# Shaping a minibinder against 3-dehydroquinate dehydratase

The surface this binder covers is the edge of a beta strand, with helices and loops alongside it that offer both nonpolar and charged side chains. It belongs to 3-dehydroquinate dehydratase from Gammaproteobacteria.

Target sequence: MSLLILQGPGIPPEGLPPVLPSRCAGHGIGRVSCGDVEAMAAALRAVPASDAALVLIEPGELQVPRSAIPSLRRTFDALPVPYIELHADGGAELEAWLHPQHGPMAVVVTPHDRARGYAMSLGIAARRLASIEDAEGADRSCPS

Starting binder, 81 residues: GLYPFDFSNAKVSEKLAKKFYEFLEENYGISEEELRRLYREGKVIVSYDPKKETLIKEDVESGERIFFALKGNNERILIER

Predicted complex (target, then binder):
């Protein structure tokens, strides 16, 4: 299993912290740049066919047209894994626009300190991934 | 006593307080006991905004503030300096 990071448009040239760890709680990290709502929705819809067990979303300057809200909400509600929302620069929180039934497990807001925001979000993700791995390990150990 | 370490007087829910201490330990390596020590030494300020149901920790030296709240079982965290 892995952590998938989705980054919306308008994120500063640094994009990510200068060094992302190669792994999160011993699991791989994937990254997808999403230029608009349709790209982000497509990335989210691809999650069930992937090994991603948790998603970290930094929306950046993502614009959500009013006409796209119901479809995007349904995409989030169909996401089969937990996700974290990260905001470093005061962009509108997706939760506030979408009001999804499958809300984010955490919303982390770190104005002007993206490096701190990623460090915090990865820590939260690492603990959730470790918890998921422990539950799956218990299932594998069970004869039947 | 008073904030931060007599949350019953501030009507901080037991769930919020527990999640806050877990968050601090997980992300900052600060146990509840260490937080109390830092408070007694004047190195942190911990307060509660009952209107927003938000716990606030401020590091006195850096001015960094952590705002911690819950929405159901989900965490809402704001970090400012």

Every structure here, and every effect of a mutation, is computed rather than measured.

At the start, the binder's fourth strand pairs with the target strand: binder Glu75, Ile77 and Ile79 form backbone hydrogen bonds along target Met105, Val107 and Val109. The binder's first helix rests Phe23, Asn27 and Tyr28 on target Met120. Salt bridges join binder Glu26 to target Arg127, binder Glu64 to target Arg116, and binder Lys71 and Arg76 to target Glu95. Each step mutates the current lead, the best binder so far, and is compared with it.

## Step 1: Glu26Gln and Lys71Gln

What happens when Glu26Gln and Lys71Gln remove two opposite charges?

Prediction: Predicted affinity falls sharply, and the starting design remains the current lead. Neutral glutamines cannot keep the salt bridges to target Arg127 and Glu95, and no reliable binding arrangement emerges. This step alone cannot tell us which loss matters.

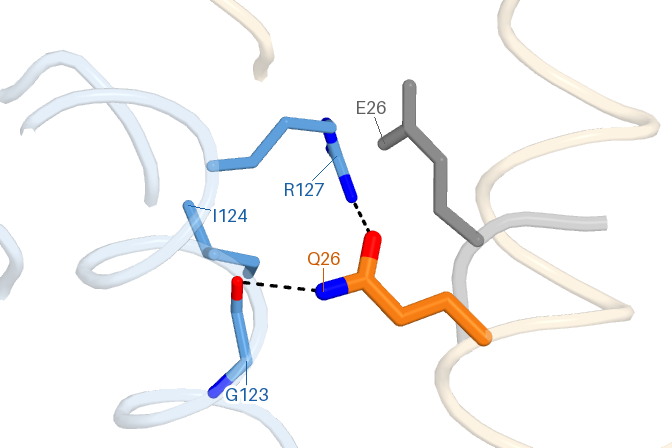
Glu26Gln beside target Gly123, Ile124 and Arg127, with the old side chain gray, the new one orange and target residues blue. Only one of the repeated predictions is pictured each time, with dashes for its possible hydrogen bonds; a bond that most other predictions lack is treated as absent in the text.

## Step 2: Asn27Tyr and Glu64Arg

How does the binder fare with an added ring, Asn27Tyr, and a reversed charge, Glu64Arg?

Prediction: It ranks far lower and is set aside. Asn27 lay against target Met120 and Glu64 paired with target Arg116, but the variant cannot be placed with confidence. Repulsion between arginines is one plausible cause and tyrosine's bulk is another.

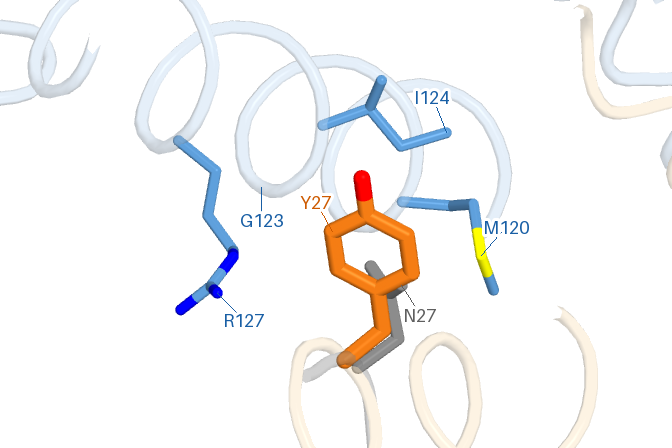
Asn27Tyr laid onto the earlier pose, near target Met120, Ile124 and Arg127.

## Step 3: Leu78Lys

What does Leu78Lys do by putting a charge on the fourth strand?

Prediction: Predicted affinity rises, and Lys78 joins the current lead. Leucine touched target Val109 and Pro111, whereas lysine keeps only Val109. Its hydrocarbon stem can lie on a nonpolar surface while its charged tip reaches water, but the contacts do not explain the gain.

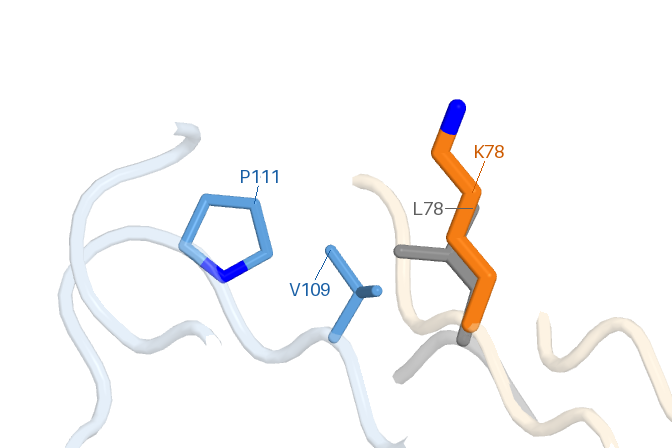
Leu78Lys beside target Val109 and Pro111.

## Step 4: Phe23Val and Glu26Gln

Suppose the first helix takes Phe23Val and Glu26Gln together: which way does the design move?

Prediction: The pair is predicted to diminish binding, and neither is kept. Phe23 rested on target Met120, which the shorter valine only grazes. Gln26 lies against target Arg127, with a hydrogen bond replacing the salt bridge. Binder Ile77 and Ile79 gain contacts with target Met120 and Arg116 respectively, apparently too little to compensate.

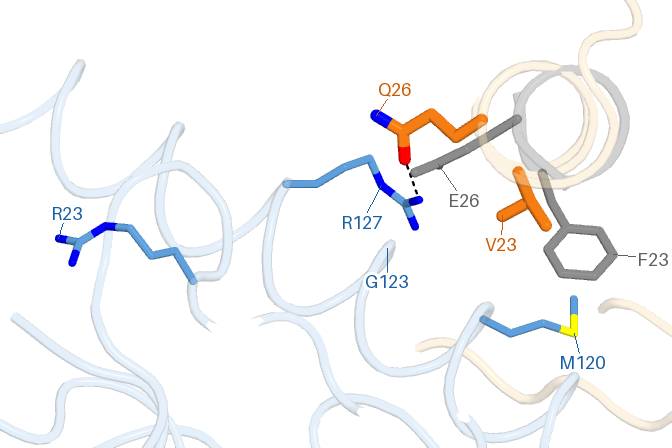
Phe23Val and Glu26Gln with target Arg23, Met120, Gly123 and Arg127.

## Step 5: Tyr28Ile

What follows when Tyr28Ile trades a ring for a branched side chain?

Prediction: Predicted affinity decreases steeply, so Tyr28 stays. The tyrosine leaned on target Met120, and with isoleucine the binder's placement becomes uncertain. Nonpolar character alone seems insufficient here, perhaps because the ring's reach or shape matters.

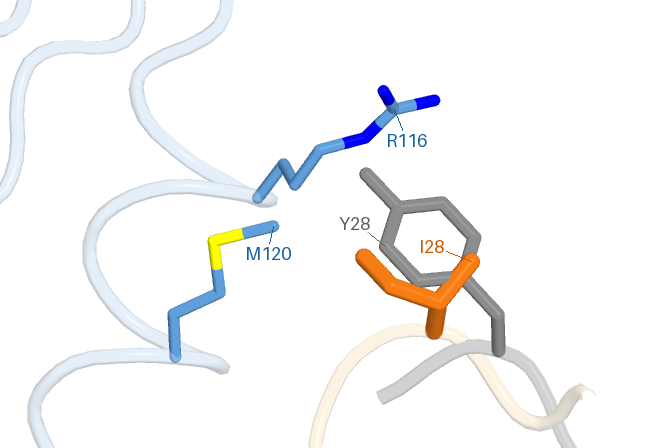
Tyr28Ile superimposed on the earlier pose, with target Arg116 and Met120.

## Step 6: Ile79Pro

How does the end of the fourth strand respond to Ile79Pro?

Prediction: The variant ranks far lower and is dropped. Ile79 made a backbone hydrogen bond with target Val109 and touched Thr110 and Met120. Proline has no steady contact, and the binder sits differently. Its lack of a backbone NH probably disrupts the strand pairing.

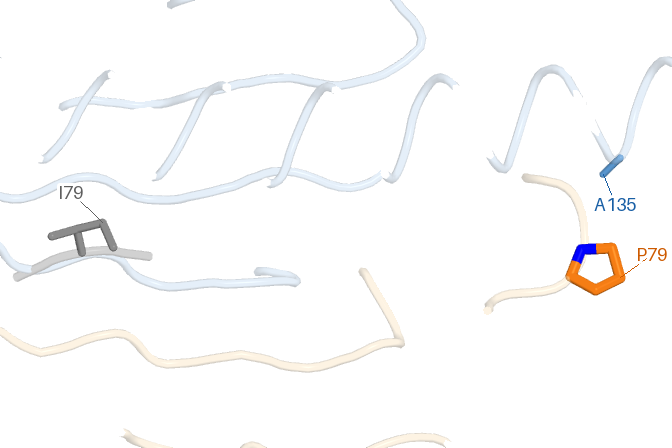
Ile79Pro near target Ala135, with the old binder laid onto the new pose.

## Step 7: Asn74Gly

At the strand's other end, what comes of removing a side chain with Asn74Gly?

Prediction: A large fall in predicted affinity leaves the current lead unchanged. Asn74 sat against target Met105, while glycine merely brushes Pro104 and Met105. Lost packing and a looser backbone may both contribute.

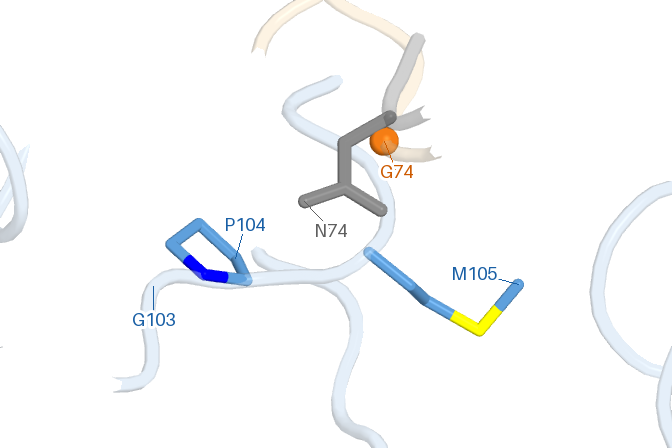
Asn74Gly beside target Gly103, Pro104 and Met105.

## Step 8: Glu75Pro

One position along, what should we expect from Glu75Pro?

Prediction: It is predicted to boost binding, and Pro75 is carried forward. Glutamate's salt bridge to target Arg127 and backbone hydrogen bond to Met105 both go. Proline keeps the backbone bond to target Val107 and settles against Ala106, while binder Ile77 gains contact with target Met120. Proline can still accept a hydrogen bond through its carbonyl, and its rigidity may hold this part of the strand in a suitable shape.

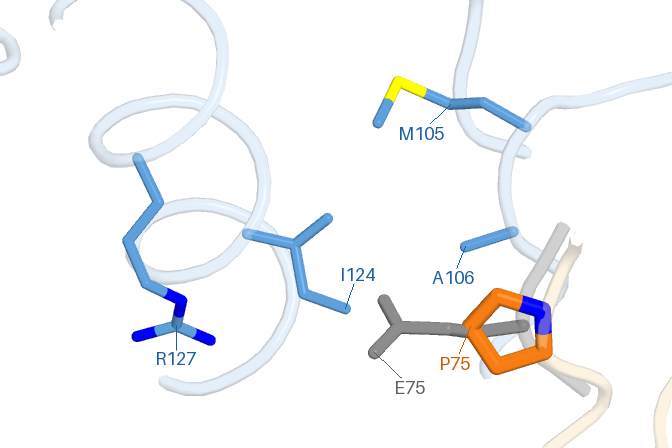
Glu75Pro with target Met105, Ala106, Ile124 and Arg127.

## Step 9: Ile77Trp

What does Ile77Trp bring to the middle of the strand?

Prediction: Predicted affinity falls a long way, and tryptophan is discarded. Ile77 hydrogen-bonded to the backbone of target Val107 and Val109 and touched Met120. The variant has no dependable bound position, suggesting that the double ring is too large for this space.

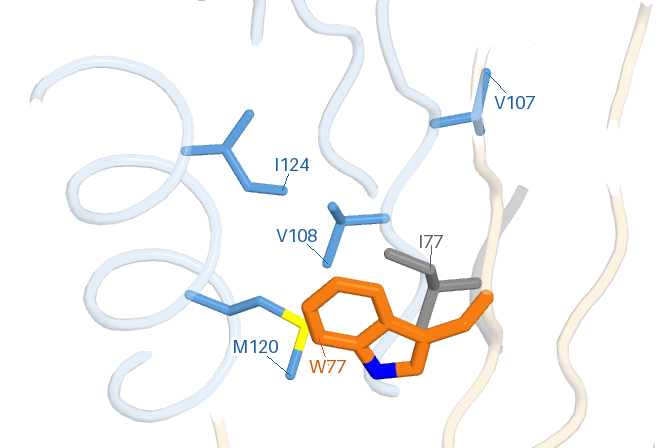
Ile77Trp laid onto the earlier pose, among target Val107, Val108, Met120 and Ile124.

## Step 10: Ile77Tyr

And what about Ile77Tyr at the same position?

Prediction: This ranks far lower too, and the current lead stands. Tyrosine preserves the backbone bonds and reaches target Val108 and Ile124 as well as Met120, but binder Asn27 and Tyr28 lose their hold on that methionine. The polar hydroxyl may fit poorly in such nonpolar surroundings.

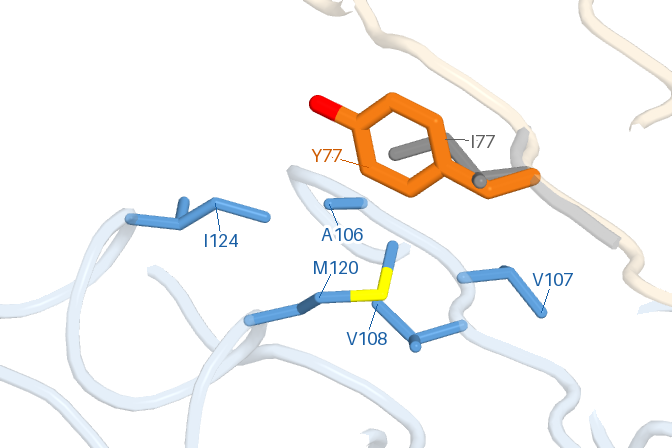
Ile77Tyr among target Val107, Val108, Met120 and Ile124.

## Step 11: Asn74Lys

How does a longer, charged side chain fare in Asn74Lys?

Prediction: It is predicted to diminish binding greatly, so Asn74 remains. Asparagine contacted target Met105, but with lysine no convincing complex forms. Length or charge could be responsible, though there are no new contacts to judge by.

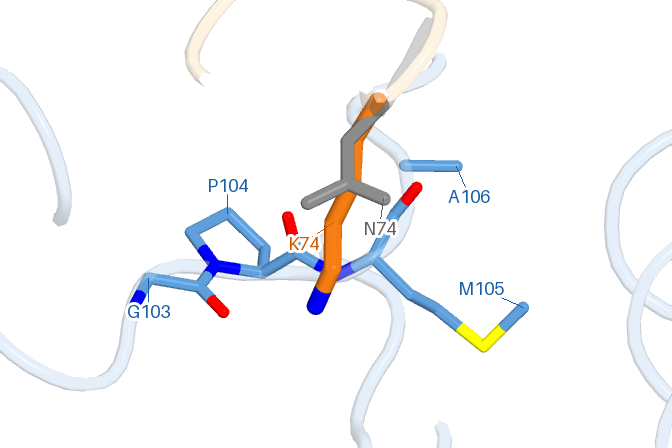
Asn74Lys superimposed on the earlier pose, near target Pro104, Met105 and Ala106.

## Step 12: Glu26Gln and Ile77Phe

Where does combining Glu26Gln with Ile77Phe leave us?

Prediction: Predicted affinity increases, and both mutations enter the current lead. Gln26 still lies against target Arg127, without the salt bridge. Phe77 keeps the backbone bonds and extends the packing from target Met120 to Val108 and Ile124. Binder Lys78 gains target Pro111, while binder Tyr28 loosens from target Met120. A ring without a hydroxyl plausibly suits this nonpolar patch, though the paired mutations cannot yet be separated.

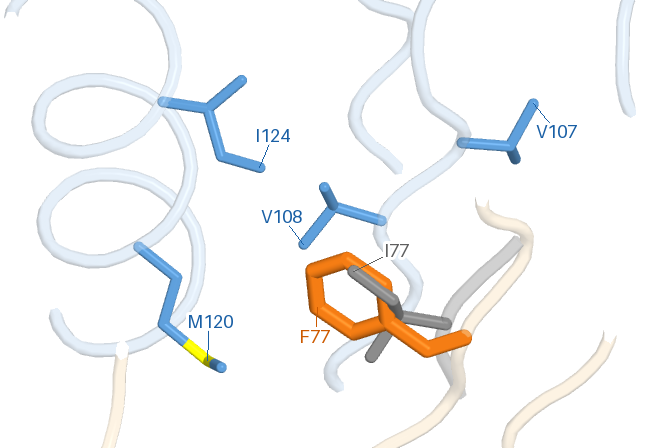
Ile77Phe among target Val107, Val108, Met120 and Ile124.

## Step 13: Tyr28Gln

Back on the helix, what is the effect of Tyr28Gln?

Prediction: The design ranks much lower, and Tyr28 is retained. Tyrosine now only skims target Arg116 and Met120, and glutamine skims just Arg116, while binder Asn27 gains a hydrogen bond to target Arg127. These small changes do not explain the drop. The ring may help support the binder's own fold.

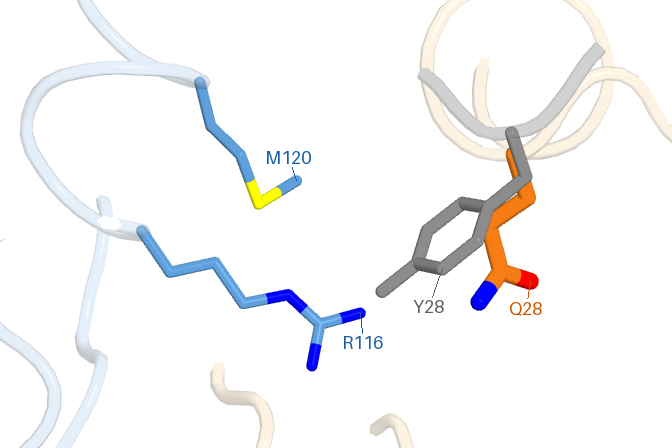
Tyr28Gln near target Arg116 and Met120.

## Step 14: Phe77Ser

What if Phe77Ser makes the central strand residue small and polar?

Prediction: Predicted affinity decreases sharply, so Phe77 stays. Serine holds neither the packing against target Val108, Met120 and Ile124 nor the backbone bonds, and the binder shifts to another pose. Strand pairing seems to depend on a nonpolar anchor here.

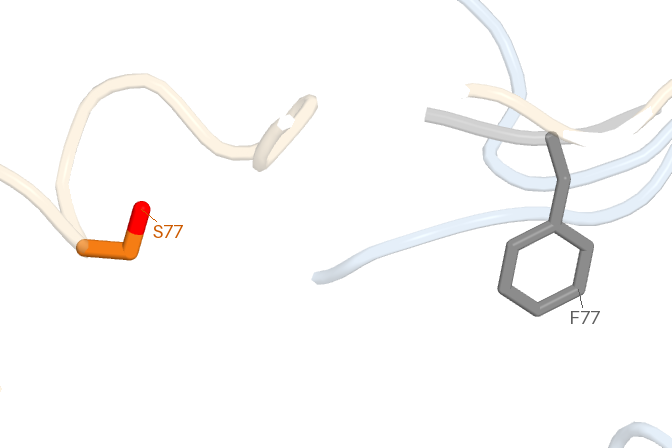
Phe77Ser with the old binder laid onto the new pose, and no target residue near enough to draw.

## Step 15: Asn27Tyr and Asn74Tyr

How do two new rings, Asn27Tyr and Asn74Tyr, compare with the asparagines?

Prediction: They rank far lower and are left behind. Tyr27 adds target Ile124 to its Met120 contact, Tyr74 spreads from target Met105 to Pro104 and Val107, and binder Tyr28 regains target Met120. However, binder Arg76 loses its hydrogen bond to the backbone of target Pro104. That loss may contribute, but neither mutation can be singled out.

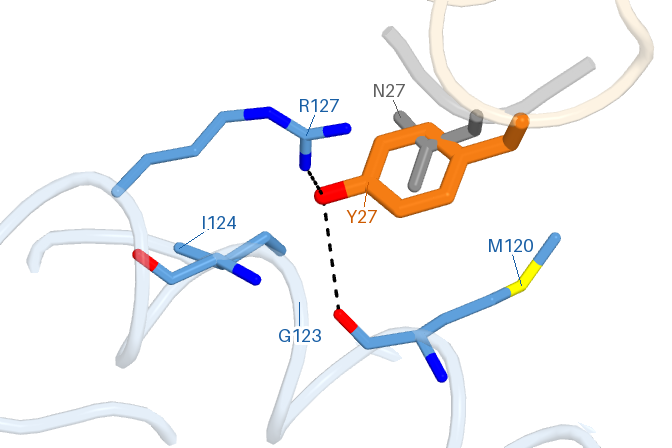
Asn27Tyr with target Met120, Gly123, Ile124 and Arg127.

## Step 16: Gln26Glu

What changes when Gln26Glu restores the original charge?

Prediction: Predicted affinity holds about level, and the current lead keeps Gln26. The salt bridge to target Arg127 returns, binder Asn27 hydrogen-bonds to that arginine, and binder Tyr28 meets target Met120 again. Exposed salt bridges often add little because water competes for the charges. The result points to Phe77 as the source of the gain in step 12. It also casts suspicion on Lys71Gln and Phe23Val in steps 1 and 4, although those backgrounds differed.

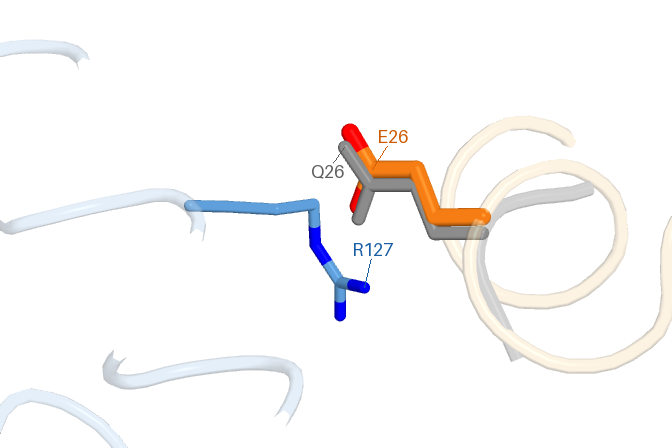
Gln26Glu beside target Arg127.

## The resulting design

The best design is the one from step 12, carrying Glu26Gln, Glu75Pro, Ile77Phe and Leu78Lys. It ranks far higher than the start, and its interface is predicted with confidence.

Final sequence: GLYPFDFSNAKVSEKLAKKFYEFLEQNYGISEEELRRLYREGKVIVSYDPKKETLIKEDVESGERIFFALKGNNPRFKIER

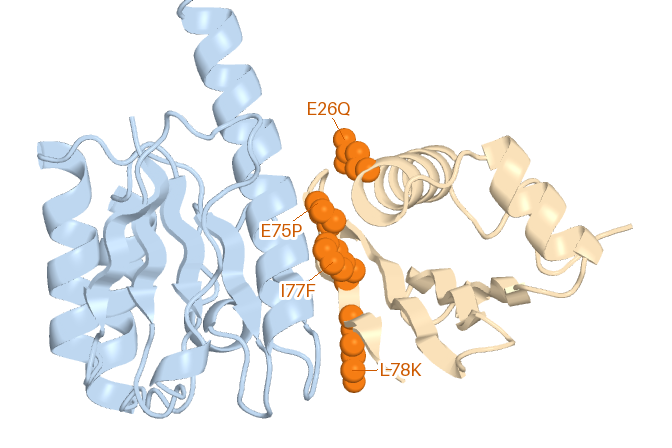
The final complex, with the target pale blue, the binder pale orange and the side chains that differ from the start as orange spheres.

## What does this target want from a binder?

The predictions favor a strand paired with target Val107 and Val109 through binder positions 75, 77 and 79. Position 77 needs a nonpolar side chain of suitable size, with phenylalanine best among those tried, reaching target Val108, Met120 and Ile124. Tryptophan, tyrosine and serine are best avoided there. Proline is favored at 75 but strongly disfavored in place of Ile79. Lysine outranks leucine at 78, and asparagine outranks glycine and lysine at 74.

On the binder's helix, the predictions favor keeping Phe23 and Asn27 against target Met120, and Tyr28 nearby despite its light contact. Position 26 accepts glutamine or glutamate. The salt bridges from binder Glu64 to target Arg116, and from binder Lys71 and Arg76 to target Glu95, seem worth preserving, although positions 23, 27, 64 and 71 change only in pairs and 76 is untested. Avoid adding bulk simply to touch more of the target, since variants with broader side-chain contact can still rank far lower.